Side-chain replacements in a minibinder against a FadR family regulator

The target was a FadR family transcriptional regulator from Eubacteriales.

Target sequence: MKAERINVTESVLQYLTGHIQSGQWAVGSKIPSENQLTERLGVSRASVRVAIQQLIGVGVLESVHGKGTFLRDDRVETLLTGASQITPADCADIRAVLQFRRILEPEAAALAAKNATKAQIGRLHELTGRLPALRGQKSEFVRCDMAFHEELCRASGNHLLVKSLHEVFEQTVRNHEQLTQRFGEQDALFFHPMILNAVEVHNDNLARALMQAHILQNYDKV

Starting minibinder sequence: MTPEELIIELAEELREGSRSPDPKEALKRLARKLRRIARNISSSDPQVRRVIRRMLRYVQFLLREQ

Here is the predicted structure of the unmutated complex.
């Protein structure tokens, strides 16, 4: 009885997450109602509601009274991994975000200087080269800026750095008007080429120092 | 002092100068310091000299924005 109910709720979760992950429901769109899902799946309304509330609880879905349930964030696997994960809400404290980045990213840059592959260096060059053309295009600029930082974390060879900083970079892109835009675009344009050059020539100490200097400039502007 | 320590010290000076009661004068002073450092860095450290020169251009940009 209880085991069978748990399996039904898991089946509803798999149905919902499958449609989200396949892109059948776009972020910001309304998903089928509880009644429609009950009919489609041939399950109890209680099982559908439990599955929906679970996805609301982790930030995938949002209920808007009188309007329905909407897809808020399509990163289902990331958001369902549990309470120990850095969440969008954790990133609301801009000072904590910058302190976290200041602690970790200089070391990620130093490790990238030791560990980056030729392919990763190539991607860093592409991101650095693209950035000047994105001036004045705030969303695209911040996305390209954060992609450079995330690629450095990948190039570090340490998957925990990638995992730990991923949500921080995603939230910086999503909330760009509130986070890194106060200093303008010139900080990234000046520091990214210098950091990349240090990484390319395998100067880990210089890469660390330049990344620390880069993040330090943003720290006091918040 | 290592080149890395120098870069961190200069970044701290930039941060403190920007927060000072007279940011324009602090940044002018830092620009003069950066010019001296760039001239005095050995040819054996061309990478560090490039960094210092780029920091100088950044400080000069900030001075124009004051």
């Amino acid at each position: 009885m209880k085991a069978e109910r748990i399996n039904v709720t898991e089946s509803v979760l798999q149905y919902l997450t499958g449609h989200i992950q396949s892109g059948q429901w776009a972020v910001g769109s309304k998903i089928p109602s509880e009644n429609q899902l009950t009919e489609r799946l041939g399950v109890s309304r209680a099982s559908v509601r439990v599955a929906i509330q679970q996805l609301i609880g982790v930030g995938v879905l949002e209920s808007v009274h009188g309007k329905g349930t909407f897809l808020r964030d399509d990163r289902v696997e990331t958001l369902l991994t549990g309470a120990s994960q850095i969440t969008p809400a954790d990133c609301a404290d801009i000072r904590a975000v910058l302190q976290f980045r200041r602690i970790l990213e200089p070391e990620a840059a130093a490790l990238a200087a030791k560990n980056a592959t030729k392919a990763q260096i190539g991607r860093l060059h592409e991101l650095t080269g693209r950035l000047p053309a994105l001036r004045g295009q705030k969303s695209e600029f911040v996305r390209c800026d954060m992609a450079f930082h995330e690629e450095l974390c990948r190039a570090s060879g340490n998957h925990l750095l990638v995992k730990s900083l991923h949500e921080v970079f995603e939230q910086t892109v999503r909330n760009h008007e509130q986070l890194t835009q106060r200093f303008g675009e010139q900080d990234a344009l000046f520091f990214h080429p210098m950091i990349l050059n240090a990484v390319e020539v395998h100067n880990d100490n210089l890469a660390r120092a330049l990344m620390q200097a880069h993040i330090l400039q943003n720290y006091d502007k918040v | 002092m290592t080149p890395e320590e120098l870069i961190i010290e200069l970044a701290e000076e930039l941060r403190e100068g920007s927060r000072s009661p007279d940011p324009k004068e602090a940044l002018k002073r830092l620009a003069r310091k950066l010019r001296r450092i760039a001239r005095n860095i050995s040819s054996s450290d061309p990478q560090v000299r490039r960094v210092i020169r780029r920091m100088l251009r950044y400080v000069q940009f900030l001075l124009r924005e004051q």

All structures and binding effects described here were predicted from modelled interfaces, and none was measured.

The first mutant carried Q47→A in binder helix 3, where the glutamine had hydrogen-bonded to target N203 and rested against L206. The replacement probably made no difference to predicted binding, and the starting design remained the template. Alanine only grazed target V201, suggesting that the glutamine's contacts contributed little in this setting.

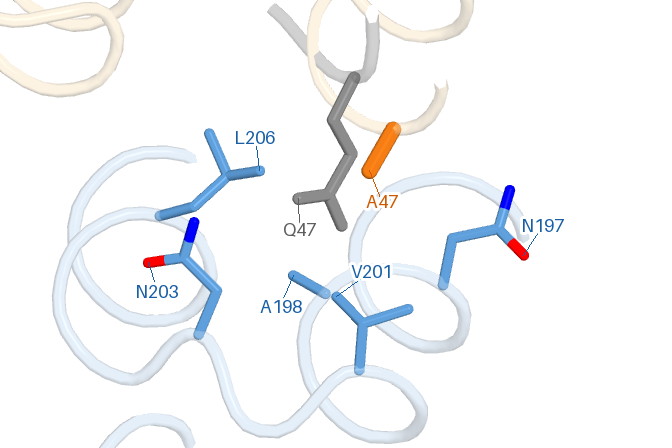
Q47→A, with the old side chain gray, the new one orange, and target residues including V201, N203 and L206 blue. Each close-up shows one of several predicted models, with close polar atoms joined by dashes; the text follows the consensus of the predictions, so the two can differ.

The next mutant combined R15→Y in helix 1 with R50→W in helix 3. Binder R15 had lain against target L216 and formed a salt bridge with D220, while binder R50 had brushed target N197. Given these replacements, the model expected greatly improved binding, and the mutant became the template. The tyrosine met target L216 and Y219, and the tryptophan covered M194 and N197. Binder Q47 and R54 gained hydrogen bonds to target N197 and the L189 backbone, respectively. Burial of methionine under the indole was a plausible benefit, although neither replacement was tested alone.

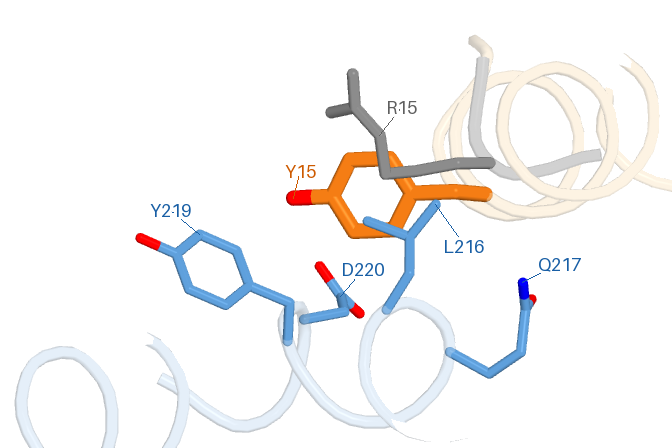
R15→Y beside target L216, Y219 and D220.

R54→F and F61→L were made together in helix 3. The arginine had hydrogen-bonded to the target backbone at L189 and F190 while lying along F190, P193 and M194; the phenylalanine had touched target Q186. Due to this pair, the predicted interaction was severely undermined. The new ring kept contact with target P193 and M194 but could not donate those hydrogen bonds, and the leucine found no lasting partner. Either loss could have mattered.

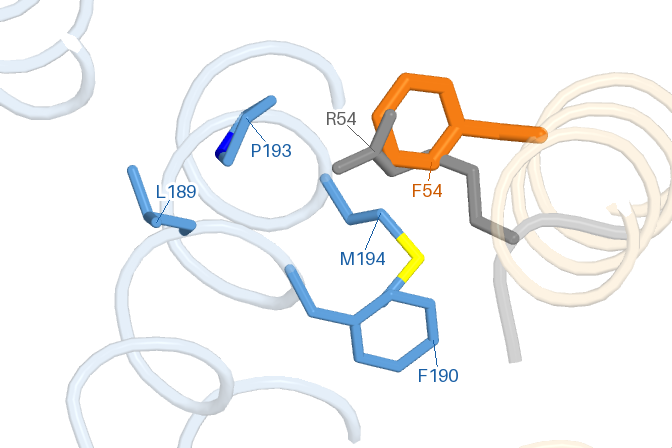
R54→F beside target L189, F190, P193 and M194.

R54→I removed the same arginine, this time alongside E65→L at a position without steady target contact. In predicted binding, the mutant fell far below the template. Isoleucine still touched target F190 and M194, while the leucine remained unengaged. Both mutants lacking binder R54 had fared badly, suggesting that hydrophobic contact could not replace its bonds to the target backbone.

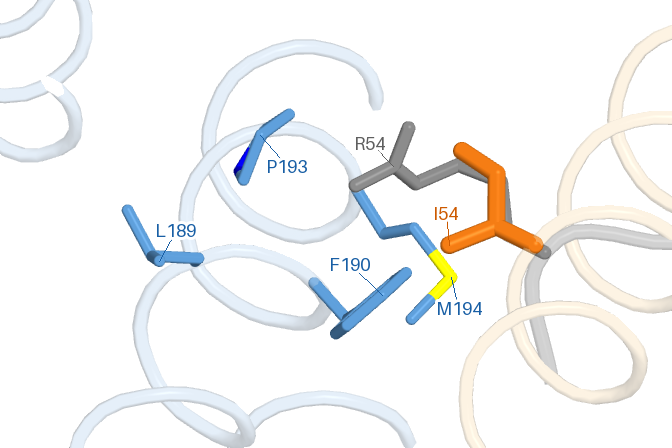
R54→I beside target L189, F190, P193 and M194.

R57→A shortened a helix 3 side chain that had only skimmed target F190. This replacement at the edge of the binding region had a neutral influence on predicted binding and was not kept. Alanine settled against F190, so the long, charged side chain appeared dispensable.

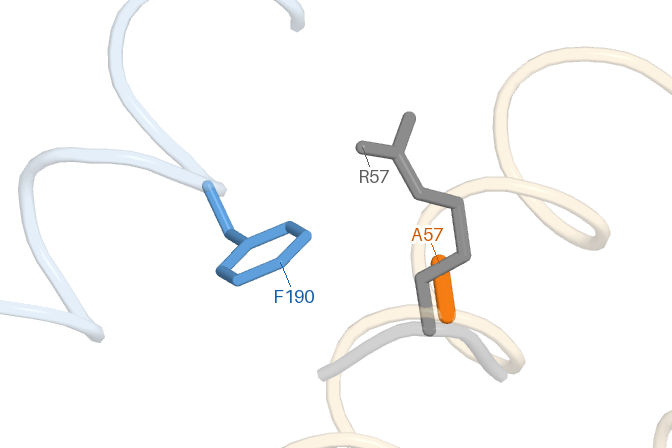
R57→A beside target F190.

Q47→M replaced a glutamine that now hydrogen-bonded to both target N197 and N203 and touched L206. According to the model, it probably impaired binding. Methionine lay against target N197, V201 and L206, but nonpolar contact apparently did not repay the loss of the amide's bonds.

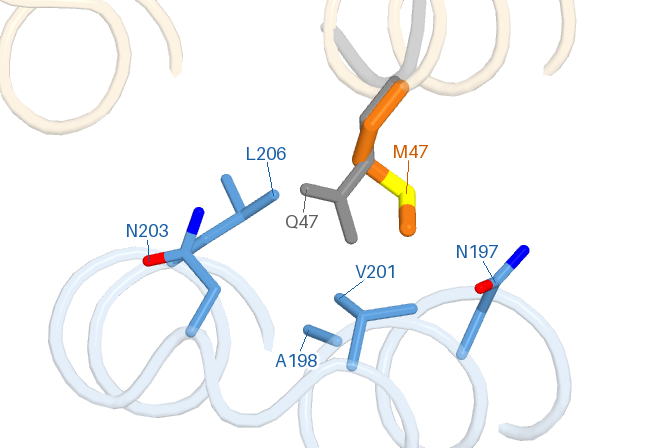
Q47→M among target N197, V201, N203 and L206.

E4→F and R19→Y placed aromatic rings in helix 1. The glutamate had touched target N205 and A209, and the arginine had paired with target D220 and bonded to the Q217 backbone. Given both changes, the model expected greatly diminished binding. Phenylalanine met target N205 and L206, while tyrosine reached only K221. Loss of the arginine's polar bonds was a likely cost, inseparable here from the change at position 4.

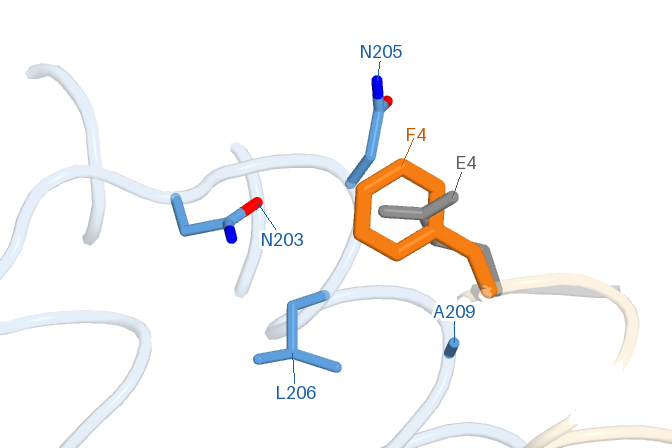
E4→F near target N205, L206 and A209.

W50→F reduced the ring that covered target M194 and N197. Due to this single replacement, the modelled interaction was greatly weakened. Phenylalanine touched the same residues, and binder Q47 shifted from target L206 to V201. These contacts hardly explained so large an effect, though the broader indole may have covered the patch more completely.

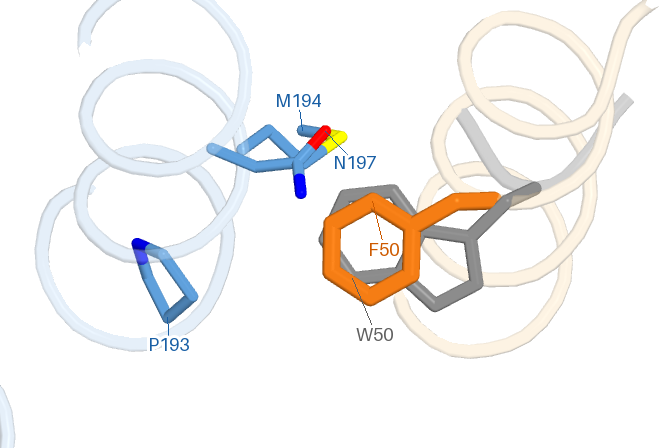
W50→F beside target P193, M194 and N197.

S18→R lengthened a helix 1 residue that had made no steady target contact. The mutant outperformed the template in predicted binding and took its place. The arginine formed salt bridges with target D187 and D220 and a hydrogen bond with Q217. Its reach and positive charge presumably suited an acidic site too distant for serine.

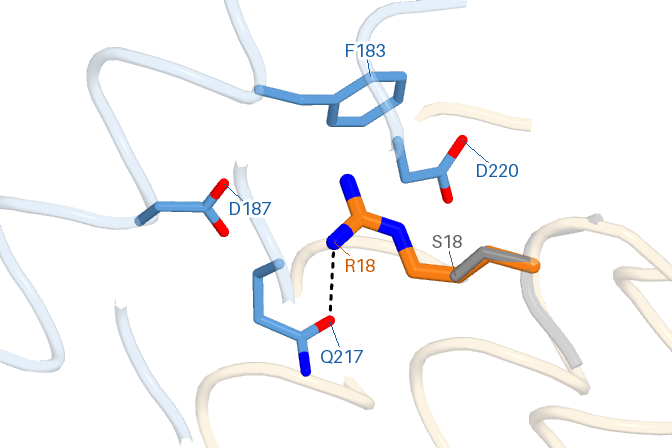
S18→R among target D187, Q217 and D220.

Y15→R restored the original residue where tyrosine had touched target L216 and Y219. With it came Y58→F in helix 3, where tyrosine had rested on target Q186, D187, F190 and F191 and hydrogen-bonded to D187. These replacements within the binding region were predicted to favor binding, and both entered the template. Phenylalanine kept the same neighbors without the hydrogen bond, the restored arginine touched target L216, and binder R19 gained a salt bridge to target D220. The hydroxyl at position 58 seemed unnecessary, but the gain could not be assigned to either change.

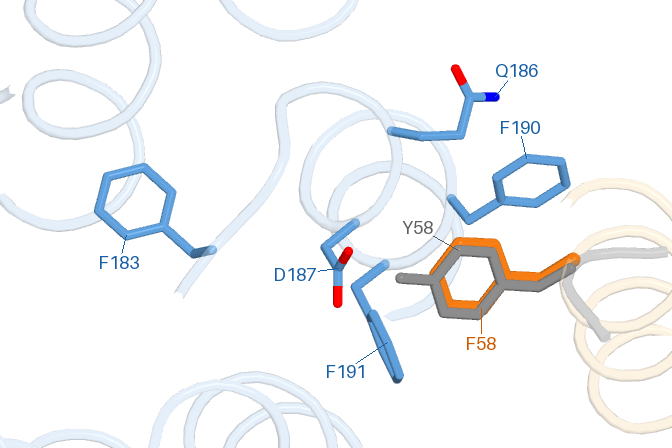
Y58→F beside target Q186, D187, F190 and F191.

E65→Q removed a charge near the binder's C-terminus, where the glutamate had no regular target partner. It probably left computed binding unchanged and was not retained. Glutamine was equally unengaged, consistent with a position outside the interface.

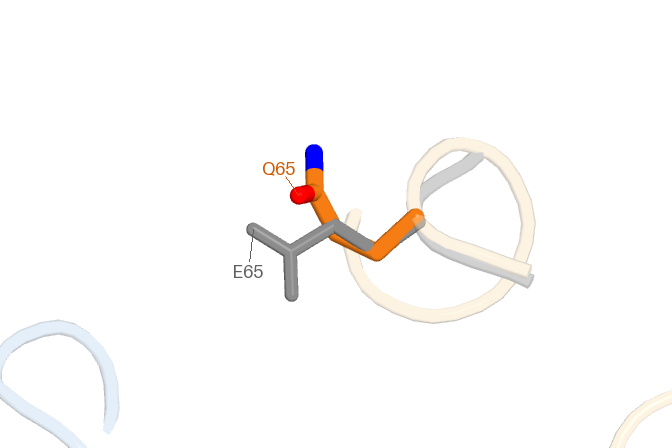
E65→Q, with no target residue near enough to draw.

E9→D shortened a noncontacting helix 1 residue, while Q47→G removed the side chain that met target N197, N203 and L206. Given this pair, the model expected much poorer binding. Neither new residue held on to the target. Binder E12 also lost contact with target L216, and binder R19 lost its bond to the target Q217 backbone, so the cost may have been spread across both contacting helices.

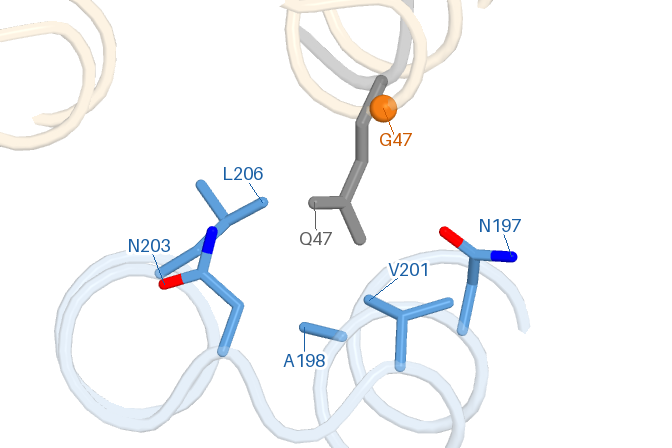
Q47→G near target N197, N203 and L206.

K33→Y in helix 2 and V48→L in helix 3 altered residues without lasting target contacts. The predicted interaction was undisturbed by them, and the template stood. Neither new side chain engaged the target. Binder R19 and M55 came to rest against target D220 and M194, respectively, without evident benefit.

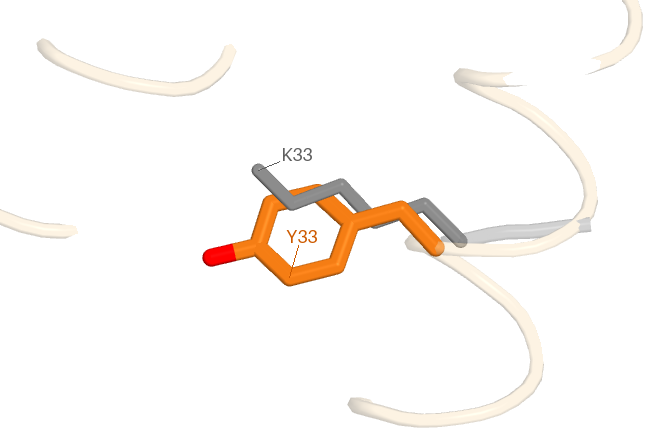
K33→Y, with no target residue near enough to draw.

E4→D shortened the side chain lying against target N205 and A209, and M55→F enlarged a helix 3 residue with no steady target partner. This mutant underperformed the template in the prediction. Aspartate scarcely reached the former neighbors, whereas phenylalanine met target F190, F191 and M194. Lost contact at position 4 or crowding at position 55 may have outweighed the added hydrophobic surface.

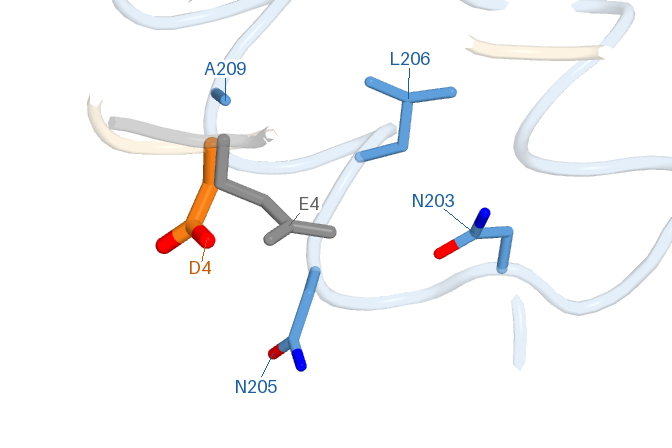
E4→D near target N205 and A209.

V48→L, at a noncontacting position, was next paired with V51→Y, where valine had sat against target M194 and L210. Together these helix 3 replacements had a neutral influence on predicted binding and were not kept. The leucine stayed unengaged. Tyrosine added contacts with target N197 and L206 and hydrogen-bonded to N197 and the backbone of M194 and A198. Helix 1 gained some contacts, but binder E4 left target N205 and A209, and binder I8 left target Q212, so gains and losses may have cancelled.

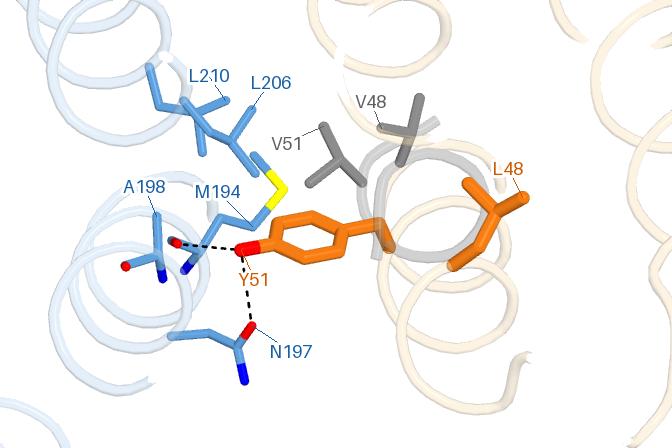
V51→Y and V48→L with target M194, N197, A198, L206 and L210.

Q47→R and F58→E introduced charges where glutamine had bonded to target N197 and N203 and phenylalanine had covered Q186, D187, F190 and F191. The pair probably impaired modelled binding severely. No reliable bound arrangement emerged, so new contacts could not be assigned. A carboxylate beside target D187 and the aromatic rings was a plausible liability, though the arginine could also have contributed.

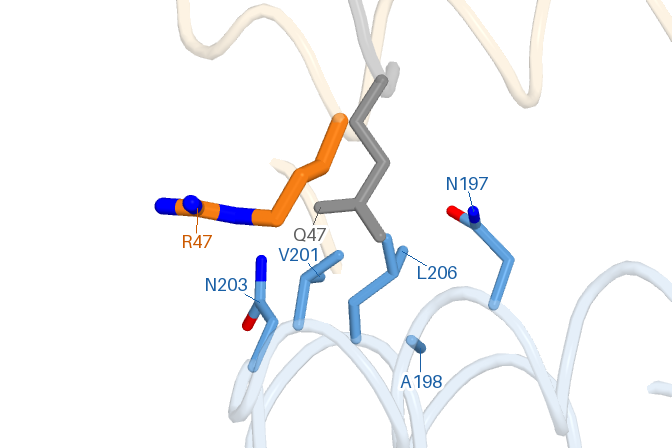
Q47→R near target N197, N203 and L206.

Q47→G was then made alone, removing the side chain that bridged target N197 and N203 and touched L206. Given this replacement, the model expected sharply diminished binding. Glycine made no steady contact, and its harm did not require E9→D. Alanine had been tolerated, but before the bond to target N197 appeared. The penalty could therefore have reflected the glutamine's larger role in this template, glycine's tendency to loosen a helix, or both.

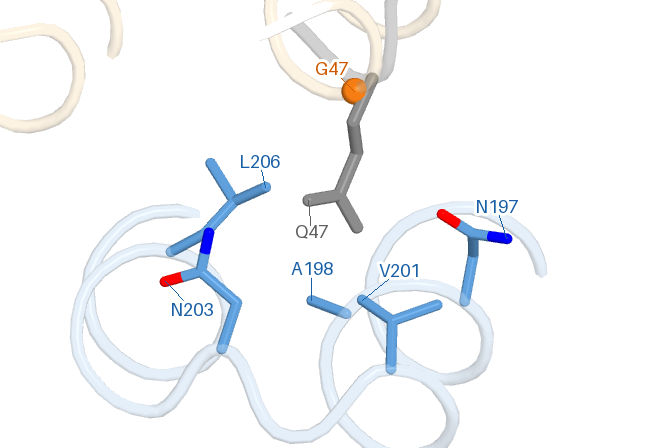
Q47→G among target N197, V201, N203 and L206.

The best design carried S18→R, R50→W and Y58→F. It was predicted to bind far better than the starting design, with a confidently modelled interface.

Final sequence: MTPEELIIELAEELREGRRSPDPKEALKRLARKLRRIARNISSSDPQVRWVIRRMLRFVQFLLREQ

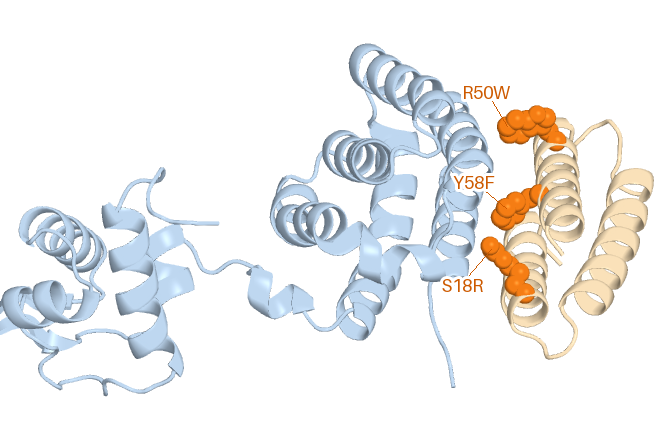
The whole final complex, with the target pale blue, the binder pale orange, and side chains that differ from the start as orange spheres.

Along binder helix 3, the predictions favored tryptophan at position 50 over target M194 and N197, and an aromatic ring at 58 against target F190 and F191. They also favored hydrogen-bonding side chains: glutamine at 47 for target N197 and N203 and, on the evidence of paired replacements, arginine at 54 for the target backbone at L189 and F190. Valine sufficed at 51. On helix 1, they favored arginine at 18, and less certainly at 19, facing the target site formed by D187, Q217 and D220.

The predictions argued against a smaller ring at binder position 50 and against glycine or methionine at 47. Paired replacements also cautioned against hydrophobic residues at 54, an acid at 58, and exchanging the glutamate at 4. Changes at 33, 48 and 65 offered no predicted benefit, and additional contacts did not by themselves make a better design.